A binder for this site on the CENP-V/GFA domain-containing protein faced a mixed surface, where nonpolar side chains lay among arginines, lysines and exposed backbone. Burying nonpolar groups is favorable, but polar groups stripped of water need new partners.

Target sequence: MSQKPSSPPTTVTGSCLCQAVKYTVSGSPRGTVLCHCSNCQKTTGSAFANNLRVLKSKLTILSGEDKIKCHKDSNTKSGIELSRYFCGDCGSPVYLTNPEFQGLVVLYTGCIDTDAKHERPRGEMFGENTRKWFAGVEGASKL

Starting nanobody: QVQLQESGGGLVQPGGSLRLSCAASGTDDYTDPDGWYRQAPGKERELVASIIWFIRTKYAESVEGRFTISRDNVKNTLYLQMNSLKPEDTAMYYCRDGLSKSWGQGTQVTVSS

The predicted pose of the binder on its target:
């Protein structure tokens, strides 16, 4: 009797605070980067955003797509307009798109429910805006 | 293991053009090629061009105006368009992913009459 191959799926799952928006990402995500820009600080209500890039084709919205609202953020340090998506019911920032990252979406890791939320960031952007009490992530590249 | 594969090198006459490609293979979520480097025999490897998150591009002074770095994010492929090639551009060209600190195996560019 042949044994079926069995490997754990490398599936990331996430949800907003109110659980109306739920998603999965299949495959191997492309690592995380902290962003210290003021817009990311305001969007997340935190010292930084931790960002996970994934292929758009690998992202599946399981529920609550009709609850997702978009804010077009045209006043960015890069001069590039970003589309920032959030749950319209609870305000959780879920993901963003960047026209320079065509075919990609950037997940805010705060909504991730699976072990991928523990992934150590590999890089940090806009380090001049780092909160004075935060030393950065050990080993992360300064971008 | 991270895999970066360069292609598009070759022999070209002075004044000619080549387009290098660097494909990042597979399932490693930390591979994101962002730079081209070159090494001529007997010389140290030097930065040719870099493009980091589409925020900054940087070119070596010797190639500025002749070379253009770009990316295709869906294919996860880094490109280097090399125009007006000179014999001094002869080198092994490597792509790099600065986040993972990974290198490709290189592609040879030879510019000779």
């Amino acid at each position: 009797m042949s044994q079926k191959p069995s490997s754990p799926p490398t599936t990331v799952t996430g949800s907003c605070l109110c659980q109306a928006v739920k998603y999965t990402v299949s495959g191997s995500p492309r690592g995380t980067v902290l962003c210290h820009c003021s817009n990311c600080q305001k969007t997340t209500g935190s010292a930084f955003a931790n960002n996970l890039r994934v292929l758009k084709s690998k992202l599946t919205i399981l529920s609550g797509e009709d609850k997702i609202k978009c804010h077009k953020d045209s006043n960015t340090k890069s001069g590039i307009e970003l589309s920032r998506y959030f749950c319209g019911d609870c305000g959780s920032p879920v993901y963003l798109t960047n026209p320079e990252f065509q075919g990609l979406v950037v997940l805010y890791t705060g909504c991730i429910d699976t072990d991928a939320k523990h992934e150590r960031p590999r890089g940090e952007m806009f380090g001049e805006n780092t909160r004075k009490w935060f030393a950065g992530v050990e080993g992360a590249s300064k971008l | 293991q991270v895999q970066l594969q360069e292609s598009g090198g070759g022999l070209v006459q002075p004044g000619g053009s080549l387009r290098l490609s660097c494909a990042a293979s597979g399932t490693d979520d930390y591979t994101d090629p962002d730079g081209w480097y070159r090494q001529a025999p007997g010389k140290e490897r030097e930065l040719v061009a870099s493009i980091i998150w589409f925020i900054r591009t940087k070119y070596a002074e010797s190639v500025e105006g002749r070379f253009t770095i770009s990316r295709d994010n869906v294919k996860n492929t880094l490109y280097l368009q090399m125009n007006s090639l000179k014999p001094e551009d002869t080198a092994m060209y490597y792509c790099r992913d600065g986040l993972s600190k990974s290198w490709g195996q290189g592609t040879q560019v030879t510019v000779s009459s």

All structures and binding outcomes were computed, not measured. Below, replaced residues belong to the binder, and their contact partners to the target.

## Mutant 1: three loops

Asparagine, leucine and phenylalanine stood in place of Tyr30, Phe54 and Leu99. Tyr30 had touched target Gly31 and Arg122; Phe54, Phe101; and Leu99, Arg122 and Leu143. Computed against the starting design, the first reference, the replacements were flat for binding. Asn30 moved to Pro29 and Arg30, while the other two kept their partners and added more, suggesting some latitude in shape.

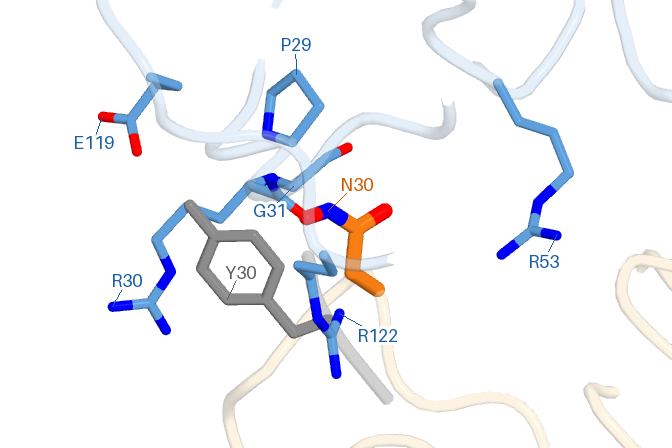
Asparagine (orange) in place of Tyr30 (gray), near target Pro29, Arg30 and Arg122 (blue). Only one of the repeated predictions is pictured each time, with dashes for its possible hydrogen bonds; the description keeps to bonds found in a majority of the models.

## Mutant 2: CDR2 rings and Thr27

Histidine, methionine and leucine went in place of Thr27, Trp53 and Phe54. Thr27 had lacked steady contacts; both rings had touched target Phe101, and Trp53 also Val33, Arg53 and Met125. The predicted consequence was preserved binding, so the reference stayed. Met53 retained every partner except Phe101, so a long nonpolar chain apparently sufficed.

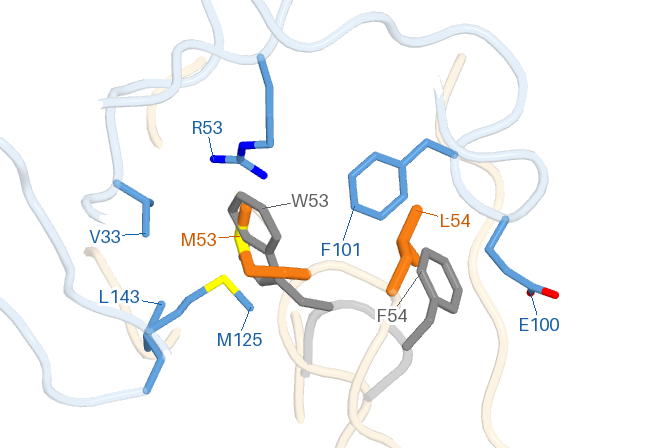
Methionine and leucine in place of Trp53 and Phe54, near target Arg53 and Phe101.

## Mutant 3: positions 27 and 30

Serine went in place of the unengaged Thr27, and histidine in place of Tyr30, which had rested on target Gly31 and Arg122. The binder's modelled hold was unchanged, and neither was kept. His30 hydrogen-bonded to the Gly31 backbone, perhaps offsetting lost packing.

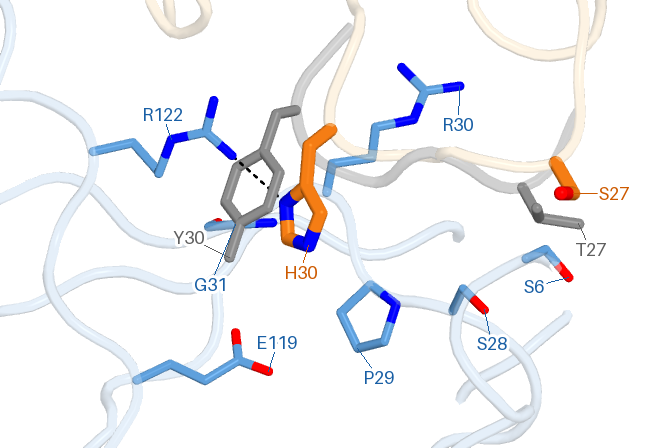
Serine and histidine in place of Thr27 and Tyr30, near target Gly31 and Arg122.

## Mutant 4: positions 53, 55 and 100

Phenylalanine, valine and isoleucine stood in place of Trp53, Ile55 and Ser100. Trp53 had touched target Val33, Arg53, Phe101 and Met125; Ile55, Phe126; and Ser100, nothing steadily. Computed against the reference, the set was positive for binding and became the new reference.

Phe53 sat among Arg53, Leu96, Asn98, Phe101 and Val106, Val55 met Met125, and Ile100 grazed Arg122. Binder Phe54 left Phe101 for Leu82 and Leu96. CDR2 may have fitted the nonpolar surface better, though no single replacement could be credited.

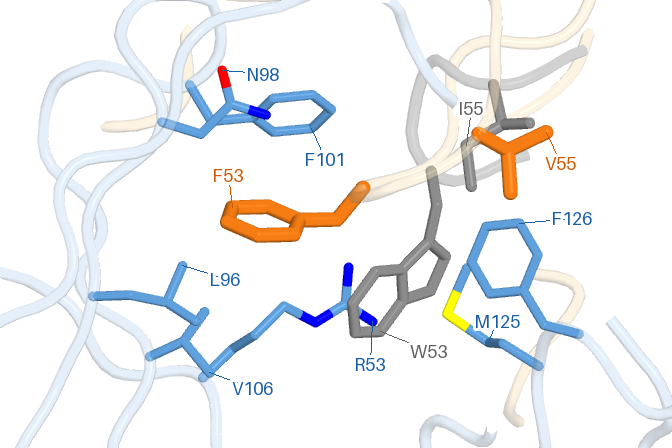
Phenylalanine and valine in place of Trp53 and Ile55, near target Phe101, Val106 and Met125.

## Mutant 5: positions 53, 56 and 100

Tryptophan and leucine went in place of Phe53 and Ile100, at the sites just described. Glycine replaced Arg56, which had touched target Ser78 and hydrogen-bonded to the Lys77 backbone. The predicted consequence was preserved binding, and the reference stood. Trp53 kept the ring's partners and added Thr97, while Gly56 only brushed Ser78 and Ile80. The arginine seemed dispensable, although new hydrogen bonds from the framework to target Arg30 may have compensated.

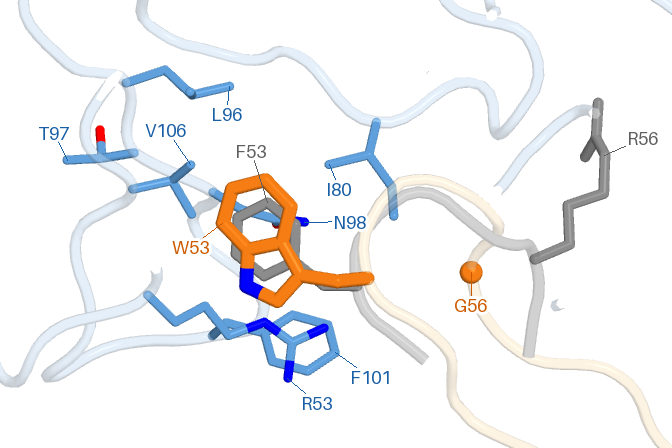
Tryptophan and glycine in place of Phe53 and Arg56, near target Ile80, Thr97 and Phe101.

## Mutant 6: within CDR2

Serine, isoleucine and threonine stood in place of Phe53, Phe54 and Arg56. Phe53 had occupied the patch around target Phe101; Phe54 had touched Leu82, Leu96, Met125 and Phe126; and Arg56, Lys77 and Ser78. The modelled hold was far weaker, and the mutant was dropped. No reliable pose emerged from which to read contacts. Lost bulk at position 53 was a plausible but unproven cause.

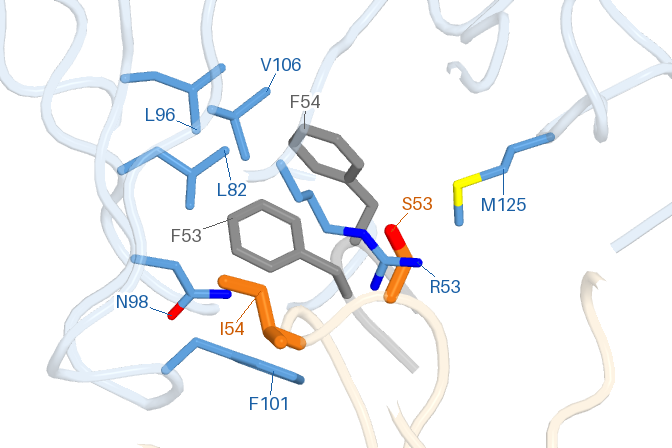
Serine and isoleucine in place of Phe53 and Phe54, overlaid on the reference pose near target Leu96 and Phe101.

## Mutant 7: positions 31, 32 and 51

Leucine, arginine and glutamate went in place of Thr31, Asp32 and Ile51. The first two had contacted target Arg30, Asp32 had also formed a salt bridge with Arg53, and Ile51 had touched Phe101. Computed against the reference, the set was negative for binding and was discarded. Leu31 lost steady contact, Glu51 stayed on Phe101, and Arg32 lay against Arg53, Leu55 and Leu104. Exchanging a salt bridge for neighboring positive charges probably contributed.

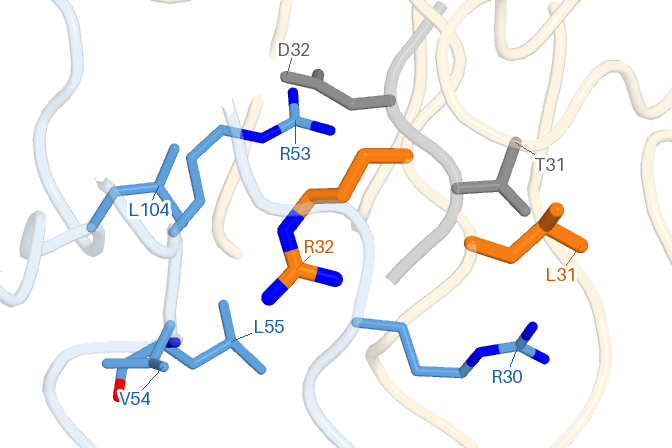
Leucine and arginine in place of Thr31 and Asp32, near target Arg30 and Arg53.

## Mutant 8: side-chain size in CDR2

Tryptophan, alanine and glycine stood in place of Phe53, Phe54 and Arg56, whose partners had included target Phe101, Leu82 and Lys77, respectively. The predicted consequence was preserved binding, leaving the reference unchanged. Trp53 covered the same patch, and the Ala54 backbone hydrogen-bonded to Ser78. This tolerance of small residues at 54 and 56 pointed toward Ser53 as the liability in mutant 6.

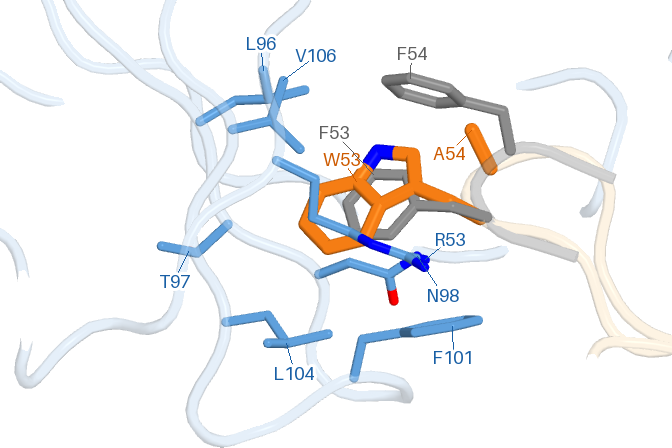
Tryptophan and alanine in place of Phe53 and Phe54, near target Leu96 and Phe101.

## Mutant 9: positions 51 and 97

Asparagine went in place of Ile51, a neighbor of target Phe101, and tyrosine in place of Asp97, which had paired with Arg30. The modelled hold was unchanged, and neither was retained. Asn51 still touched Phe101, whereas Tyr97 found no steady partner, suggesting that this salt bridge contributed little.

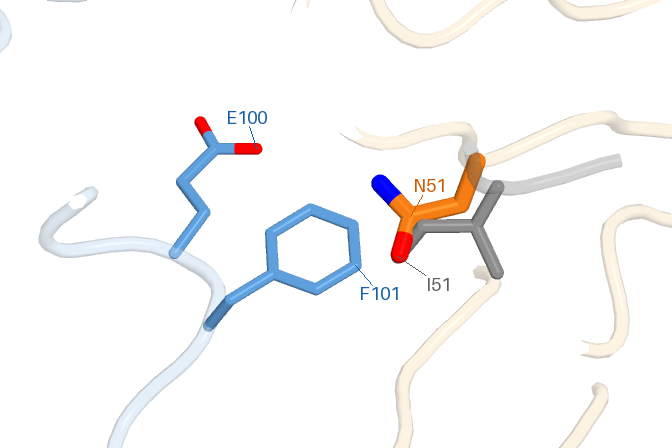
Asparagine in place of Ile51, near target Glu100 and Phe101.

## Mutant 10: positions 33, 52 and 54

Isoleucine, phenylalanine and leucine stood in place of Pro33, Ile52 and Phe54. Pro33 had lacked steady contacts, Ile52 had grazed target Phe101 and Met125, and Phe54 had covered Leu82, Leu96, Met125 and Phe126. Computed against the reference, the set was positive for binding and was carried forward.

Phe52 nestled against Val33, Arg53, Met125 and Leu143, Leu54 kept Leu82 and Met125, and Ile33 remained unengaged. The new ring plausibly filled underused space, although binder Asp28 also gained a salt bridge to target Lys58.

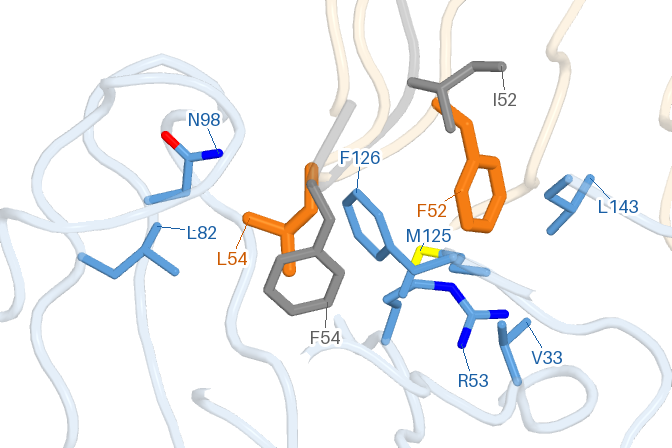
Phenylalanine and leucine in place of Ile52 and Phe54, near target Val33, Leu82 and Met125.

## Mutant 11: positions 27, 29 and 99

Serine, threonine and isoleucine went in place of the unengaged Thr27, Asp29 and Leu99, respectively. Asp29 had touched target Gly27, hydrogen-bonded to the Ser28 backbone and paired with Lys58; Leu99 had touched Val33 and Arg122. The predicted consequence was greatly weakened binding, so the reference stayed. Ile99 kept its partners and added Leu143, but Thr29 lost both polar interactions, and binder Asp28 also released Lys58. Losing these charge pairs was the likeliest explanation.

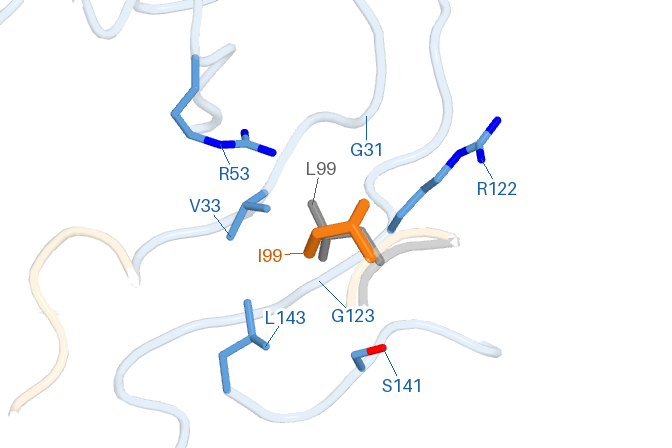
Isoleucine in place of Leu99, near target Val33, Arg122 and Leu143.

## Mutant 12: positions 31 and 98

Valine went in place of Thr31, by then without a steady partner, and glutamate in place of Gly98, whose backbone had hydrogen-bonded to target Ser141. The modelled hold was stronger, and this mutant became the reference. Glu98 kept that bond and added packing against Ser141 and Leu143. This probably helped, though an indirect effect of the unengaged Val31 remained possible.

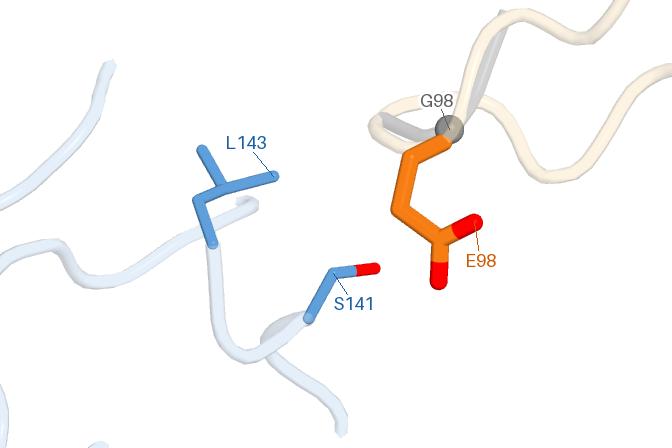
Glutamate in place of Gly98, near target Ser141 and Leu143.

## Mutant 13: positions 30, 54 and 99

Proline, aspartate and glutamine stood in place of Tyr30, Leu54 and Leu99. Tyr30 had touched target Arg53, Leu55 and Leu104; Leu54, Leu82 and Met125; and Leu99, Val33, Arg122 and Leu143. Computed against the reference, the set was strongly negative for binding and was dropped. The pose shifted, with Pro30 on Val54 and Leu55, Asp54 paired with Arg53, and Gln99 hydrogen-bonded to Arg122. The new polar contacts apparently could not repay the lost nonpolar packing.

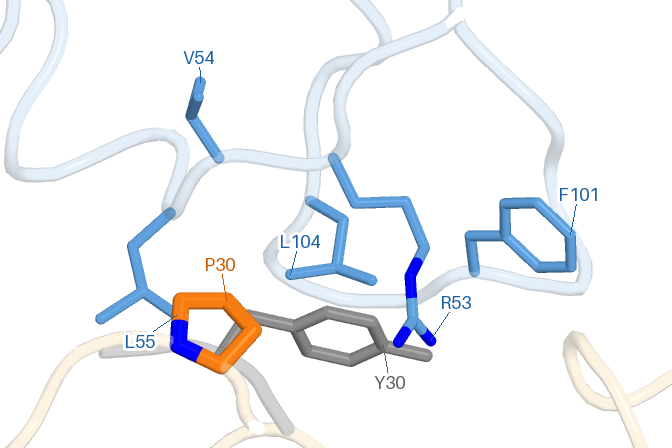
Proline in place of Tyr30, near target Val54 and Leu55.

## Mutant 14: positions 29, 30 and 99

Phenylalanines went in place of Asp29, partner of target Lys58, and Tyr30, neighbor of Leu55, while serine replaced Leu99 beside Val33, Arg122 and Leu143. The predicted consequence was greatly weakened binding, and the reference stood. Phe29 lacked the salt bridge, Phe30 lost Leu55, and Ser99 merely grazed Arg122. The pose shifted and binder Phe52 left Val33 and Met125, suggesting that the outer loops helped position CDR2.

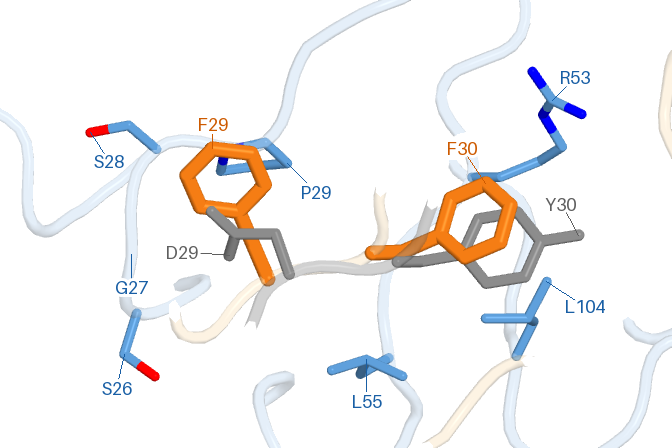
Phenylalanines in place of Asp29 and Tyr30, near target Ser28, Arg53 and Leu104.

## Mutant 15: within CDR1

Tryptophans stood in place of Asp29 and Tyr30, whose partners had included target Lys58 and Leu55, respectively. Glutamate replaced Asp34, which had brushed Leu143. The modelled hold was far weaker, and none was kept. Trp29 spread along Val25 through Arg30, Trp30 retained only Leu104, and Glu34 paired with Arg53 and Arg122. The pose shifted, however, and binder Phe52 and Phe53 lost nonpolar partners. Those losses, with that of the Asp29 salt bridge, probably outweighed the added contacts.

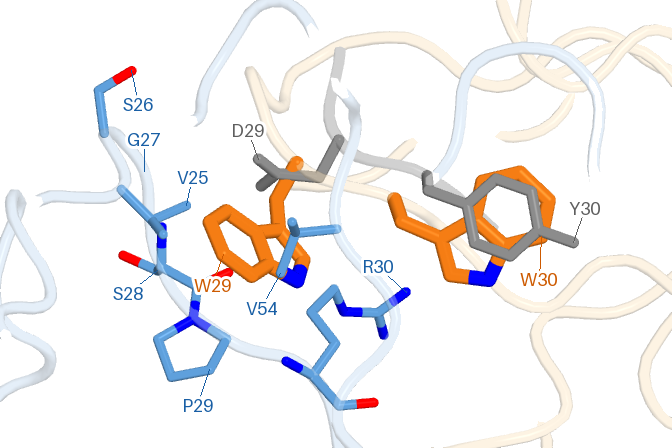
Tryptophans in place of Asp29 and Tyr30, near target Val25 through Arg30.

## The resulting design

Mutant 12 was the best overall, combining the replacements of mutants 4, 10 and 12, and its predicted binding was far better than that of the start.

Final sequence: QVQLQESGGGLVQPGGSLRLSCAASGTDDYVDIDGWYRQAPGKERELVASIFFLVRTKYAESVEGRFTISRDNVKNTLYLQMNSLKPEDTAMYYCRDELIKSWGQGTQVTVSS

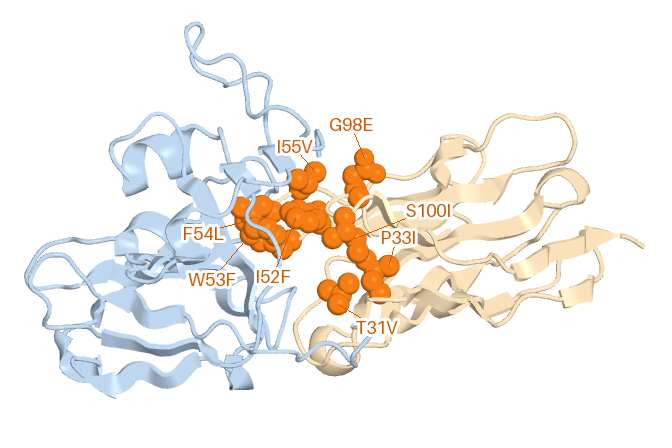
The final complex, with the target pale blue, the binder pale orange and side chains differing from the start as orange spheres.

The predictions favored a nonpolar CDR2, with binder Phe52 against target Val33, Arg53, Met125 and Leu143, and a large residue such as phenylalanine or tryptophan at position 53 against Phe101 and Val106. Binder Leu54, Val55, Tyr30 and Leu99 extended this packing, and Glu98 lay along target Ser141 and Leu143. They also favored an acidic CDR1, with Asp28 and Asp29 facing target Lys58 and Asp32 facing target Arg53.

Because replacements came in groups, the warnings remained inferences. The predictions disfavored removing the charge at binder position 29, reversing it at 32, shrinking 53 to serine, making 99 polar, and adding contacts at the cost of unseating CDR2.